# A nanobody against a copper-binding protein from Limnobacter

The surface this nanobody covered on its target, a copper-binding protein from Limnobacter, was a patch of strands and adjoining loops, rich in methionine and dotted with lysines and small polar residues. The structures and outcomes described here are a model's predictions, not measurements, and real binding may differ.

Target sequence: MKLTTLTKPLLVASFLGLSAIAHAADPNAEVVQGEVKNVLADQGKVTLKHGLIKSMKMPPMTMNYKVKDPAMLKGLQKGDHVEFQLDSDMVIEDIHKK

Starting nanobody: QVQLQESGGGLVQAGGSLRLSCAASGQGYRIYFMGWFRQAPGKEREFVALINLSSGRTYYADSVQGRFTISRDNAETTVYLQMNSLKPEDTAVYYCAALARPPGTSLPLDIYWGQGTQVTVSS

Computed backbone of the complex, before any changes:
Amino acid sequence: MKLTTLTKPLLVASFLGLSAIAHAADPNAEVVQGEVKNVLADQGKVTLKHGLIKSMKMPPMTMNYKVKDPAMLKGLQKGDHVEFQLDSDMVIEDIHKK
Amino acid sequence: QVQLQESGGGLVQAGGSLRLSCAASGQGYRIYFMGWFRQAPGKEREFVALINLSSGRTYYADSVQGRFTISRDNAETTVYLQMNSLKPEDTAVYYCAALARPPGTSLPLDIYWGQGTQVTVSS
Repeated sequence: MKLTTLTKPLLVASFLGLSAIAHAADPNAEVVQGEVKNVLADQGKVTLKHGLIKSMKMPPMTMNYKVKDPAMLKGLQKGDHVEFQLDSDMVIEDIHKK
Repeated sequence: QVQLQESGGGLVQAGGSLRLSCAASGQGYRIYFMGWFRQAPGKEREFVALINLSSGRTYYADSVQGRFTISRDNAETTVYLQMNSLKPEDTAVYYCAALARPPGTSLPLDIYWGQGTQVTVSS
């Protein structure tokens, strides 16, 4: 019964939205800068110290974030400076070492 | 783990008011922030308001500044969102969130979500 849970409504695709394409093309996705404080590979999480996240009015904090794909954690280590983007569920959908 | 129970949603006429409540429980977990996010049909979940439970400092999205007020009770395990001057654009499922740490640790915070409560503002 249940329709797939597409929580990424910024779709322009010819059908209900090709999430990956619309996801990658969101012009309003805020890129956030942070520092890796730990990598929790067995949990698919990374600990990031970051400043204000303007789009969400989130204050500076150090917090564990789940990554959408555990492979994103490969090559990250404590002390790395990164840029990352969060989806609406506070999951990292993109993260890059600077 | 932290469990969150939202209440207070419903149907209200534009210009009206609603008060949301969120009660948090989690044996031994220390909750540092609580707040509200919302998700309208066909849109991504967005930040609404957050309160630091220790200091009482509040944070608001621009779209609700001056209309919504987040507050906490004396026990600091329940937060409220007073929503005034409601507009049809405020129609959404409102999710309570808590930023908390597991017991006995200095680990960074994790975020926990409630199941959501529907707010519908009719024009």

Residues are numbered sequentially along each chain, without an antibody numbering scheme.

## Trial 1: methionine at 109, valine at 111

The binder's CDR3 received methionine in place of Leu109 and valine in place of Ile111. Neither old residue had dependable contacts, since the starting design could not be placed with confidence. The variant ranked better and became the best design so far.

Met109 lay against the target's Met61 and made backbone hydrogen bonds to its Thr62 and Asn64, much as neighbouring strands pair. Val111 met the target's Met63 and Met90. A flexible methionine and a smaller branched residue plausibly suited this nonpolar patch, though their contributions could not be separated.

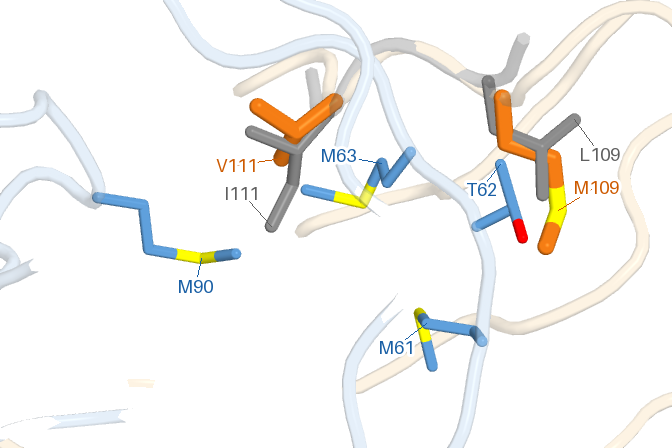
Met109 and Val111 near the target's Met61, Thr62, Met63 and Met90, with old side chains gray, new ones orange and target residues blue. Throughout, dashed lines are the polar contacts of just the one model drawn; some don't hold up in repeat predictions, and the text doesn't count them.

## Trial 2: serine at 109, glutamine at 110

Serine went in place of the binder's Met109, which rested on the target's Met61, and glutamine in place of Asp110, which formed a salt bridge with the target's Lys45 and a hydrogen bond to its Asn64. This design ranked far worse and had no reliable pose. Giving up both nonpolar bulk and a paired charge was the likely cost.

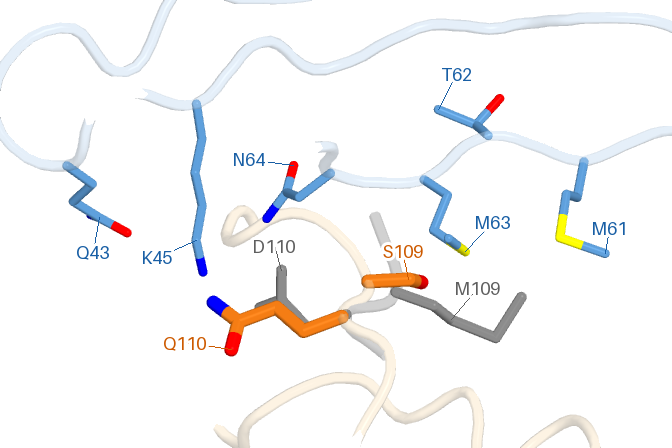
Ser109 and Gln110, laid onto the earlier design's pose, near the target's Lys45, Met61 and Asn64.

## Trial 3: aspartate at 33, isoleucine at 99

The binder took aspartate in place of Phe33, a CDR1 residue touching the target's Pro59 and Met61, and isoleucine in place of Leu99, a CDR3 residue against its Met61 and Met63. The result ranked far worse, with its placement uncertain. A carboxylate would be poorly accommodated beside proline and methionine, and isoleucine's earlier branching may also have fitted badly.

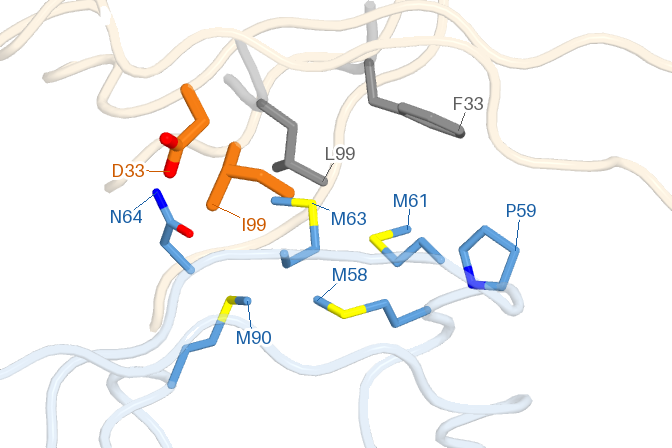
Asp33 and Ile99 with the target's Pro59, Met61 and Met63.

## Trial 4: tyrosine at 109, isoleucine at 111

Here the binder had tyrosine in place of Met109, beside the target's Met61, and isoleucine in place of Val111, between its Met63 and Met90. Together they ranked far worse, and no dependable pose emerged. Both substitutions added bulk, which may have crowded the backbone pairing.

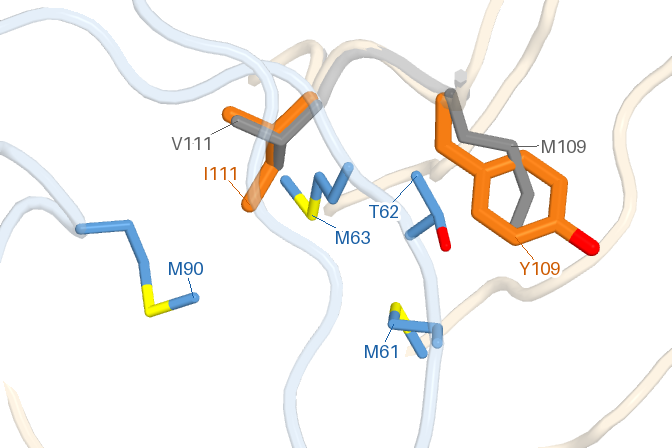
Tyr109 and Ile111 with the target's Met61, Met63 and Met90.

## Trial 5: methionine at 33, phenylalanine at 109

Methionine in place of Phe33 and phenylalanine in place of Met109 exchanged two binder side chains that both touched the target's Met61. The exchange ranked worse and left the binder's position unresolved. The overall composition was unchanged, so shape at each site probably mattered beyond hydrophobicity.

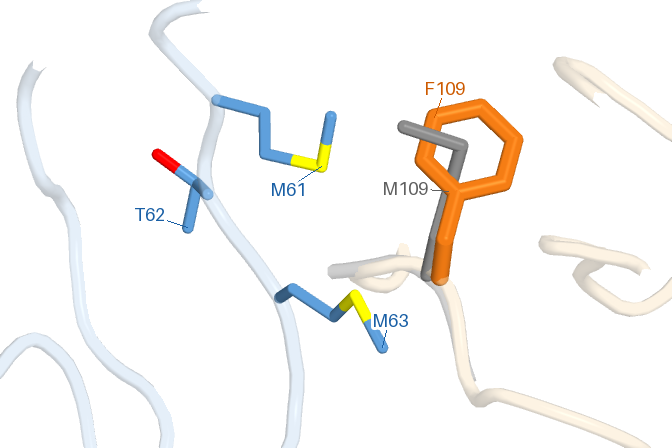
Phe109 beside the target's Met61, Thr62 and Met63.

## Trial 6: methionine at 50, glutamate at 99

In CDR2, methionine went in place of Leu50, which only grazed the target's Pro59. It came with glutamate in place of the binder's Leu99, which sat on the target's Met61 and Met63. The pair ranked worse, without a trustworthy pose. Burying a charge among methionines seemed the likelier problem.

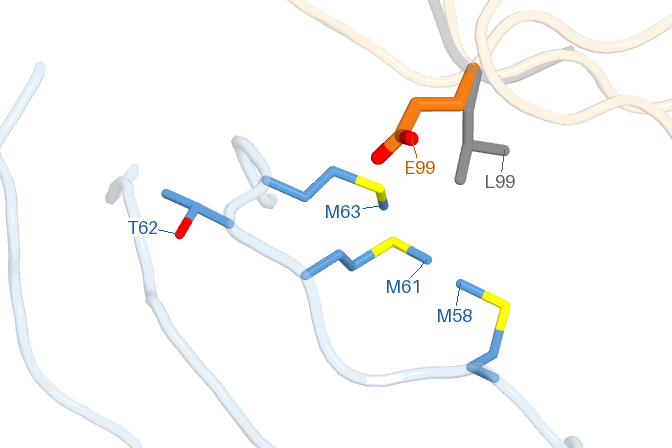
Glu99, laid onto the earlier design's pose, near the target's Met58, Met61 and Met63.

## Trial 7: asparagine at 32, leucine at 109

The binder was given asparagine in place of Tyr32, a CDR1 residue with no lasting target contact, and leucine in place of Met109, which leaned on the target's Met61. It ranked worse and could not be docked with confidence. Suspicion fell on the leucine, which is shorter and less adaptable than methionine.

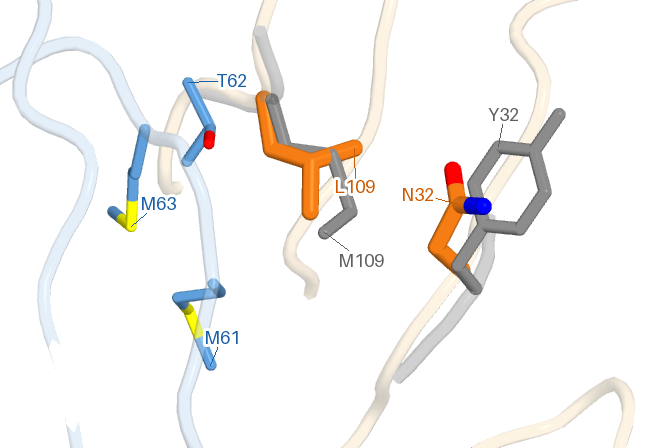
The Asn32 and Leu109 substitutions, with the target's Met61, Thr62 and Met63.

## Trial 8: methionine at 33, phenylalanine at 59

Methionine in place of Phe33 accompanied phenylalanine in place of Tyr59, in CDR2. Both old binder residues touched the target's Pro59, and Phe33 also reached its Met61. This combination ranked far worse, with no settled pose. Aromatic rings pack well on proline, so losing the one at 33 may have hurt, although the missing tyrosine hydroxyl could have contributed.

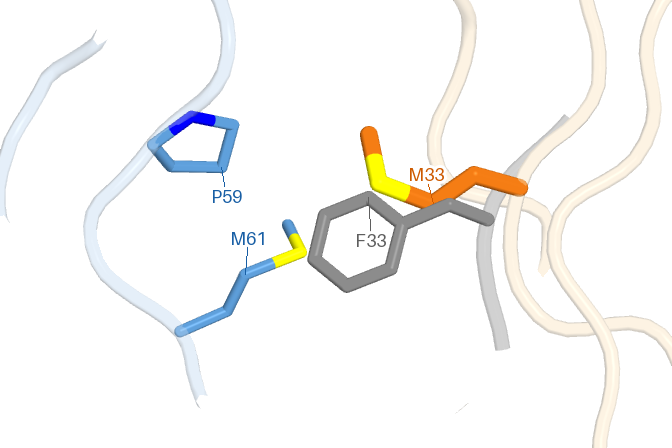
Met33 beside the target's Pro59 and Met61.

## Trial 9: tyrosine at 99, glutamine at 108

CDR3 received tyrosine in place of Leu99, which contacted the target's Met61 and Met63, and glutamine in place of Pro108, which lay across its Thr47, Thr62, Met63 and Asn64. The design ranked far worse, and its pose was uncertain. Either larger side chain might have held the loop away from the target.

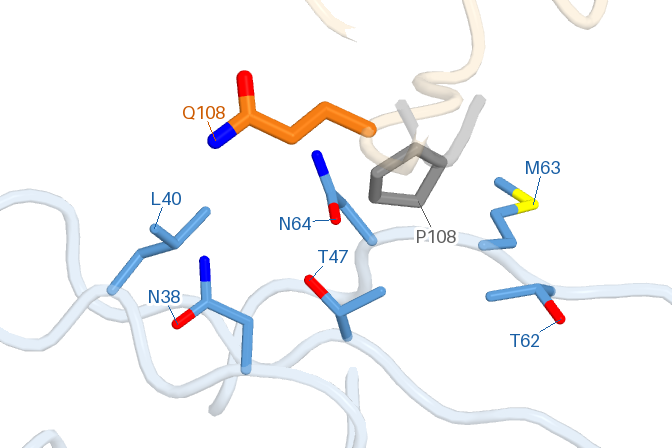
Gln108 with the target's Thr47, Thr62, Met63 and Asn64.

## Trial 10: histidine at 59, leucine at 109

This binder carried histidine in place of Tyr59, next to the target's Pro59, and leucine in place of Met109, next to its Met61. It ranked far worse and lacked a credible placement. Leu109 was shared with trial 7, making it the more suspect substitution without clearing the histidine.

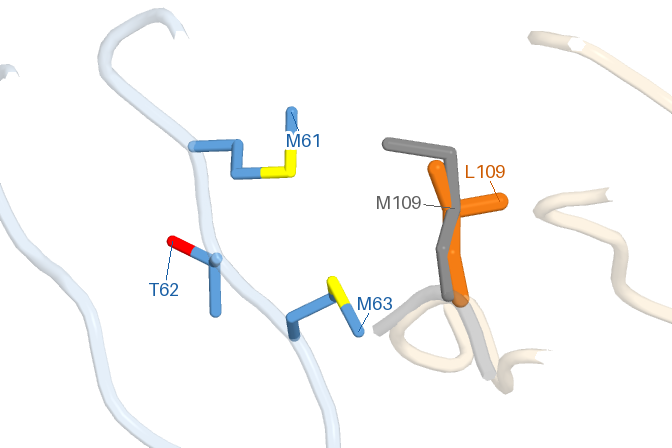
Leu109 beside the target's Met61, Thr62 and Met63.

## Trial 11: threonine at 101, glycine at 108

Threonine went in place of Arg101, a CDR3 residue without a persistent target contact, and glycine in place of Pro108, which spanned the target's Thr47 and Thr62 through Asn64. The variant ranked far better, and both substitutions were carried forward.

Thr101 also stayed clear of the target, while Gly108 made a backbone hydrogen bond to the target's Asn64. The binder's Ser106 gained a hydrogen bond to that same asparagine, and Met109 now reached the target's Met63 as Val111 let go of it. In the framework, Glu44 gained a hydrogen bond to the target's Ser88, while Arg45 lost its backbone bond there. The binder's Tyr60 also lost one to the target's Lys57. Glycine probably let the loop settle more comfortably, though removing the arginine may have helped too.

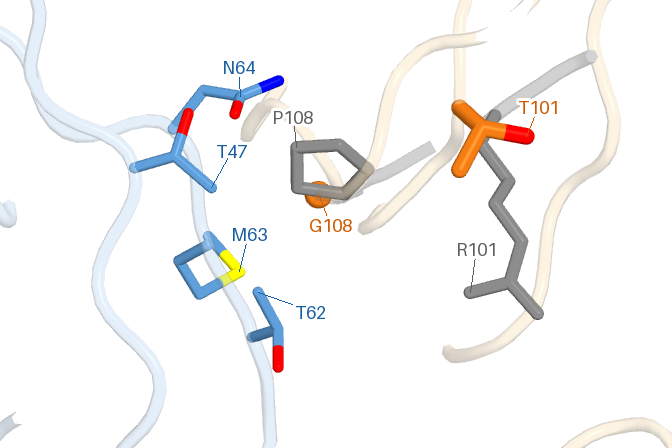
The Gly108 and Thr101 substitutions, with the target's Thr47, Thr62, Met63 and Asn64.

## Trial 12: proline at 108, leucine at 109

The binder had proline in place of Gly108, which bonded to the target's Asn64, and leucine in place of Met109, which covered its Met61 and Met63. Against the best design so far, this ranked far worse.

Proline regained its earlier packing and Val111 returned to the target's Met63, but the bonds from binder positions 106 and 108 to its Asn64 disappeared. Leu109 kept the backbone pairing and touched the target's Met63, yet missed Met61. Those losses apparently outweighed the recovered packing.

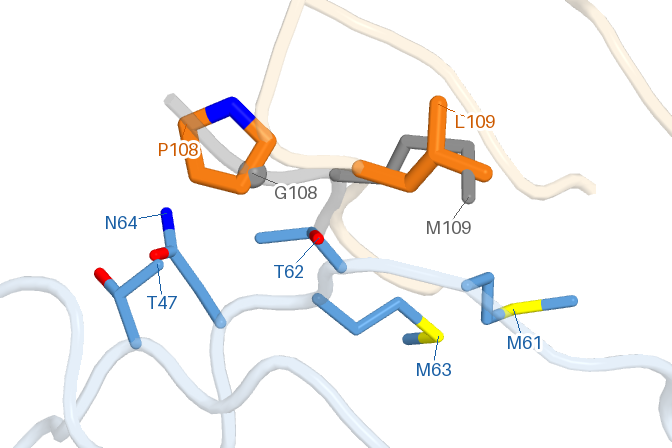
Pro108 and Leu109 with the target's Thr47, Met61, Met63 and Asn64.

## Trial 13: asparagine at 32, valine at 59

Asparagine in place of the binder's Tyr32, which had no regular contact, was combined with valine in place of Tyr59, which rested on the target's Pro59. The pair ranked better, giving a new best design so far.

Asn32 remained uninvolved, while Val59 packed against the target's Lys57, presumably along its hydrocarbon stem. The binder's Val111 also regained contact with the target's Met90. A smaller residue at 59 may have eased the fit, but neither substitution was tested alone. Asn32 was evidently tolerable here, adding to the case against Leu109 in trial 7.

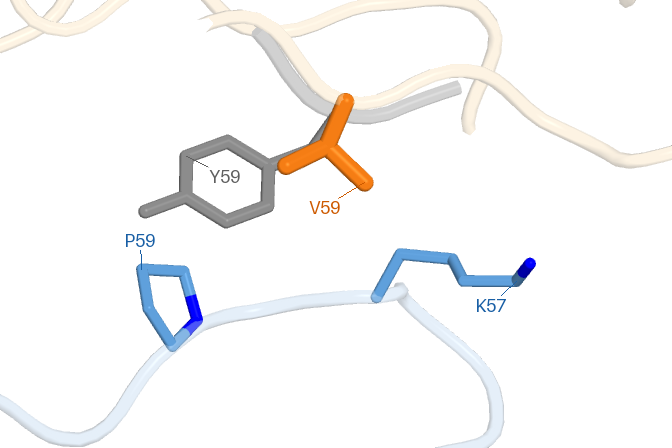
Val59 near the target's Lys57 and Pro59.

## Trial 14: phenylalanine at 99, serine at 108

CDR3 took phenylalanine in place of Leu99, against the target's Met61 and Met63, and serine in place of Gly108, bonded to its Asn64. The outcome ranked far worse.

Phe99 extended its contacts to the target's Met58 and Met90, Ser108 touched its Thr62 and bonded to Asn64, and the binder's Leu50 met its Pro59. However, the binder's Ser106, Leu107 and Val111 lost the target's Asn64, Lys37 and Met90, respectively. The added bulk seems to have displaced the rest of the loop.

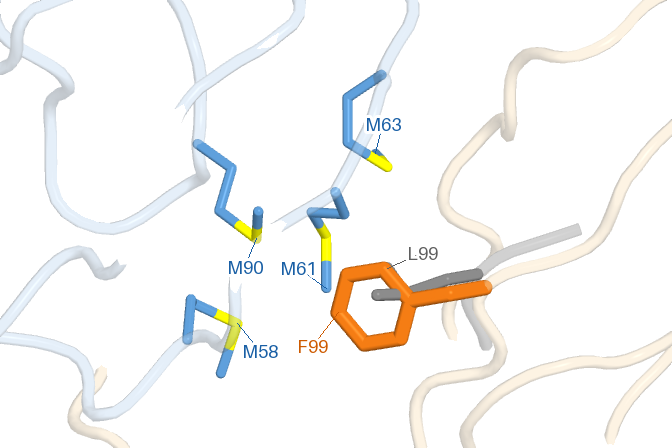
Phe99 among the target's Met58, Met61, Met63 and Met90.

## Trial 15: histidine at 33, leucine at 109

Histidine went in place of the binder's Phe33, on the target's Pro59 and Met61, and leucine in place of Met109, on its Met61 and Met63. This design ranked far worse.

His33 only brushed the target's Met61, and Leu109 missed it despite keeping the backbone bonds and the contact with Met63. The binder's Leu107 also left the target's Lys37. Uncovering Met61 from both sides was a plausible explanation.

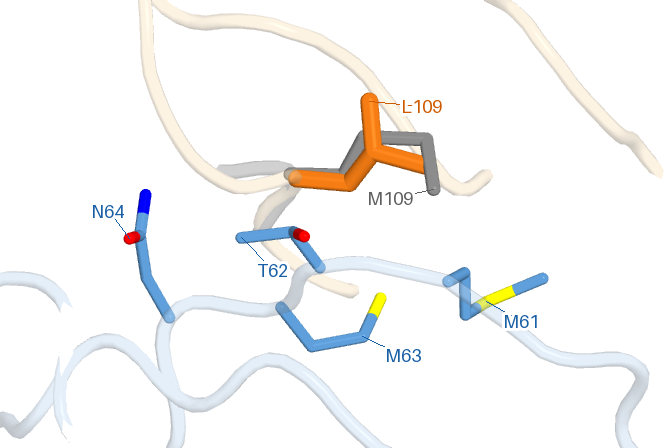
Leu109 with the target's Met61, Thr62, Met63 and Asn64.

## Trial 16: histidine at 50, glycine at 59

CDR2 received histidine in place of Leu50, now against the target's Met58, and glycine in place of Val59, against its Lys57. The variant ranked about the same and was not kept.

Gly59 made no consistent contact, but His50 packed on the target's Lys57 and hydrogen-bonded to its backbone. The binder's Phe37 also gained contact with the target's Met56. The gains may simply have balanced the losses.

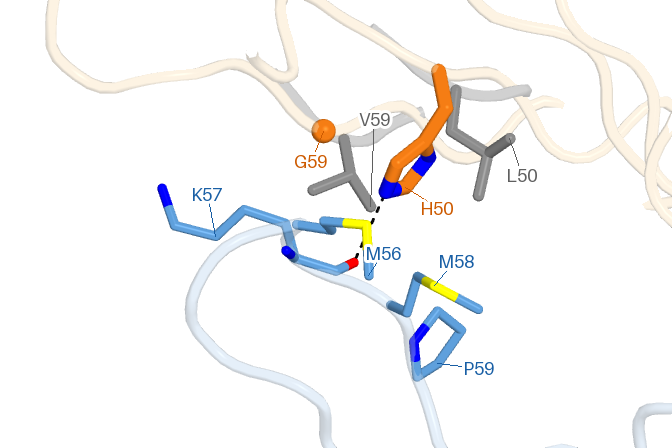
His50 and Gly59 with the target's Met56, Lys57, Met58 and Pro59.

## The final design

The best design overall came from trial 13 and carried Asn32, Val59, Thr101, Gly108, Met109 and Val111. It ranked far better than the start, with a confidently predicted interface.

Final nanobody: QVQLQESGGGLVQAGGSLRLSCAASGQGYRINFMGWFRQAPGKEREFVALINLSSGRTVYADSVQGRFTISRDNAETTVYLQMNSLKPEDTAVYYCAALATPPGTSLGMDVYWGQGTQVTVSS

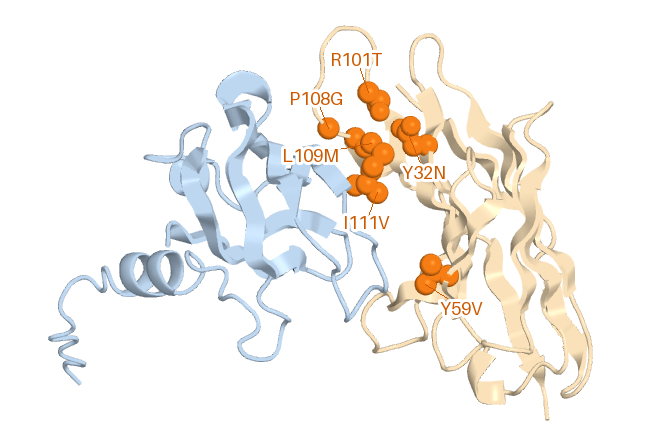
The whole final complex, with the target pale blue, the binder pale orange and side chains that differ from the start as orange spheres.

## What this target wants from a binder

The predictions favored a CDR3 paired along the target's strand at Thr62 and Asn64, with closely fitted nonpolar side chains over the neighbouring methionines. That meant flexible methionine at binder position 109 and leucine at 99 over the target's Met61 and Met63, valine at 111 on its Met90, and phenylalanine at 33 on its Pro59 and Met61. Glycine was favored at 108, where it joined the binder's Ser106 and Asp110 in bonding to the target's Asn64. Asp110 also supplied a negative charge for the target's Lys45.

Framework residues, never varied, completed the modelled interface. The binder's Arg45 and Asp62 formed salt bridges with the target's Asp89 and Lys57, and Glu44 bonded to its Ser88. The binder's Phe47 and Trp113 covered the target's Met56 and Met90. CDR2 appeared more adaptable, accepting either leucine with valine or histidine with glycine at 50 and 59.

Since substitutions always came in pairs, preferences at single positions remain inferences. With that caution, the predictions favored avoiding charges over the methionine patch, aromatic rings at 99 or 109, leucine at 109, any side chain at 108, and loss of the phenylalanine at 33.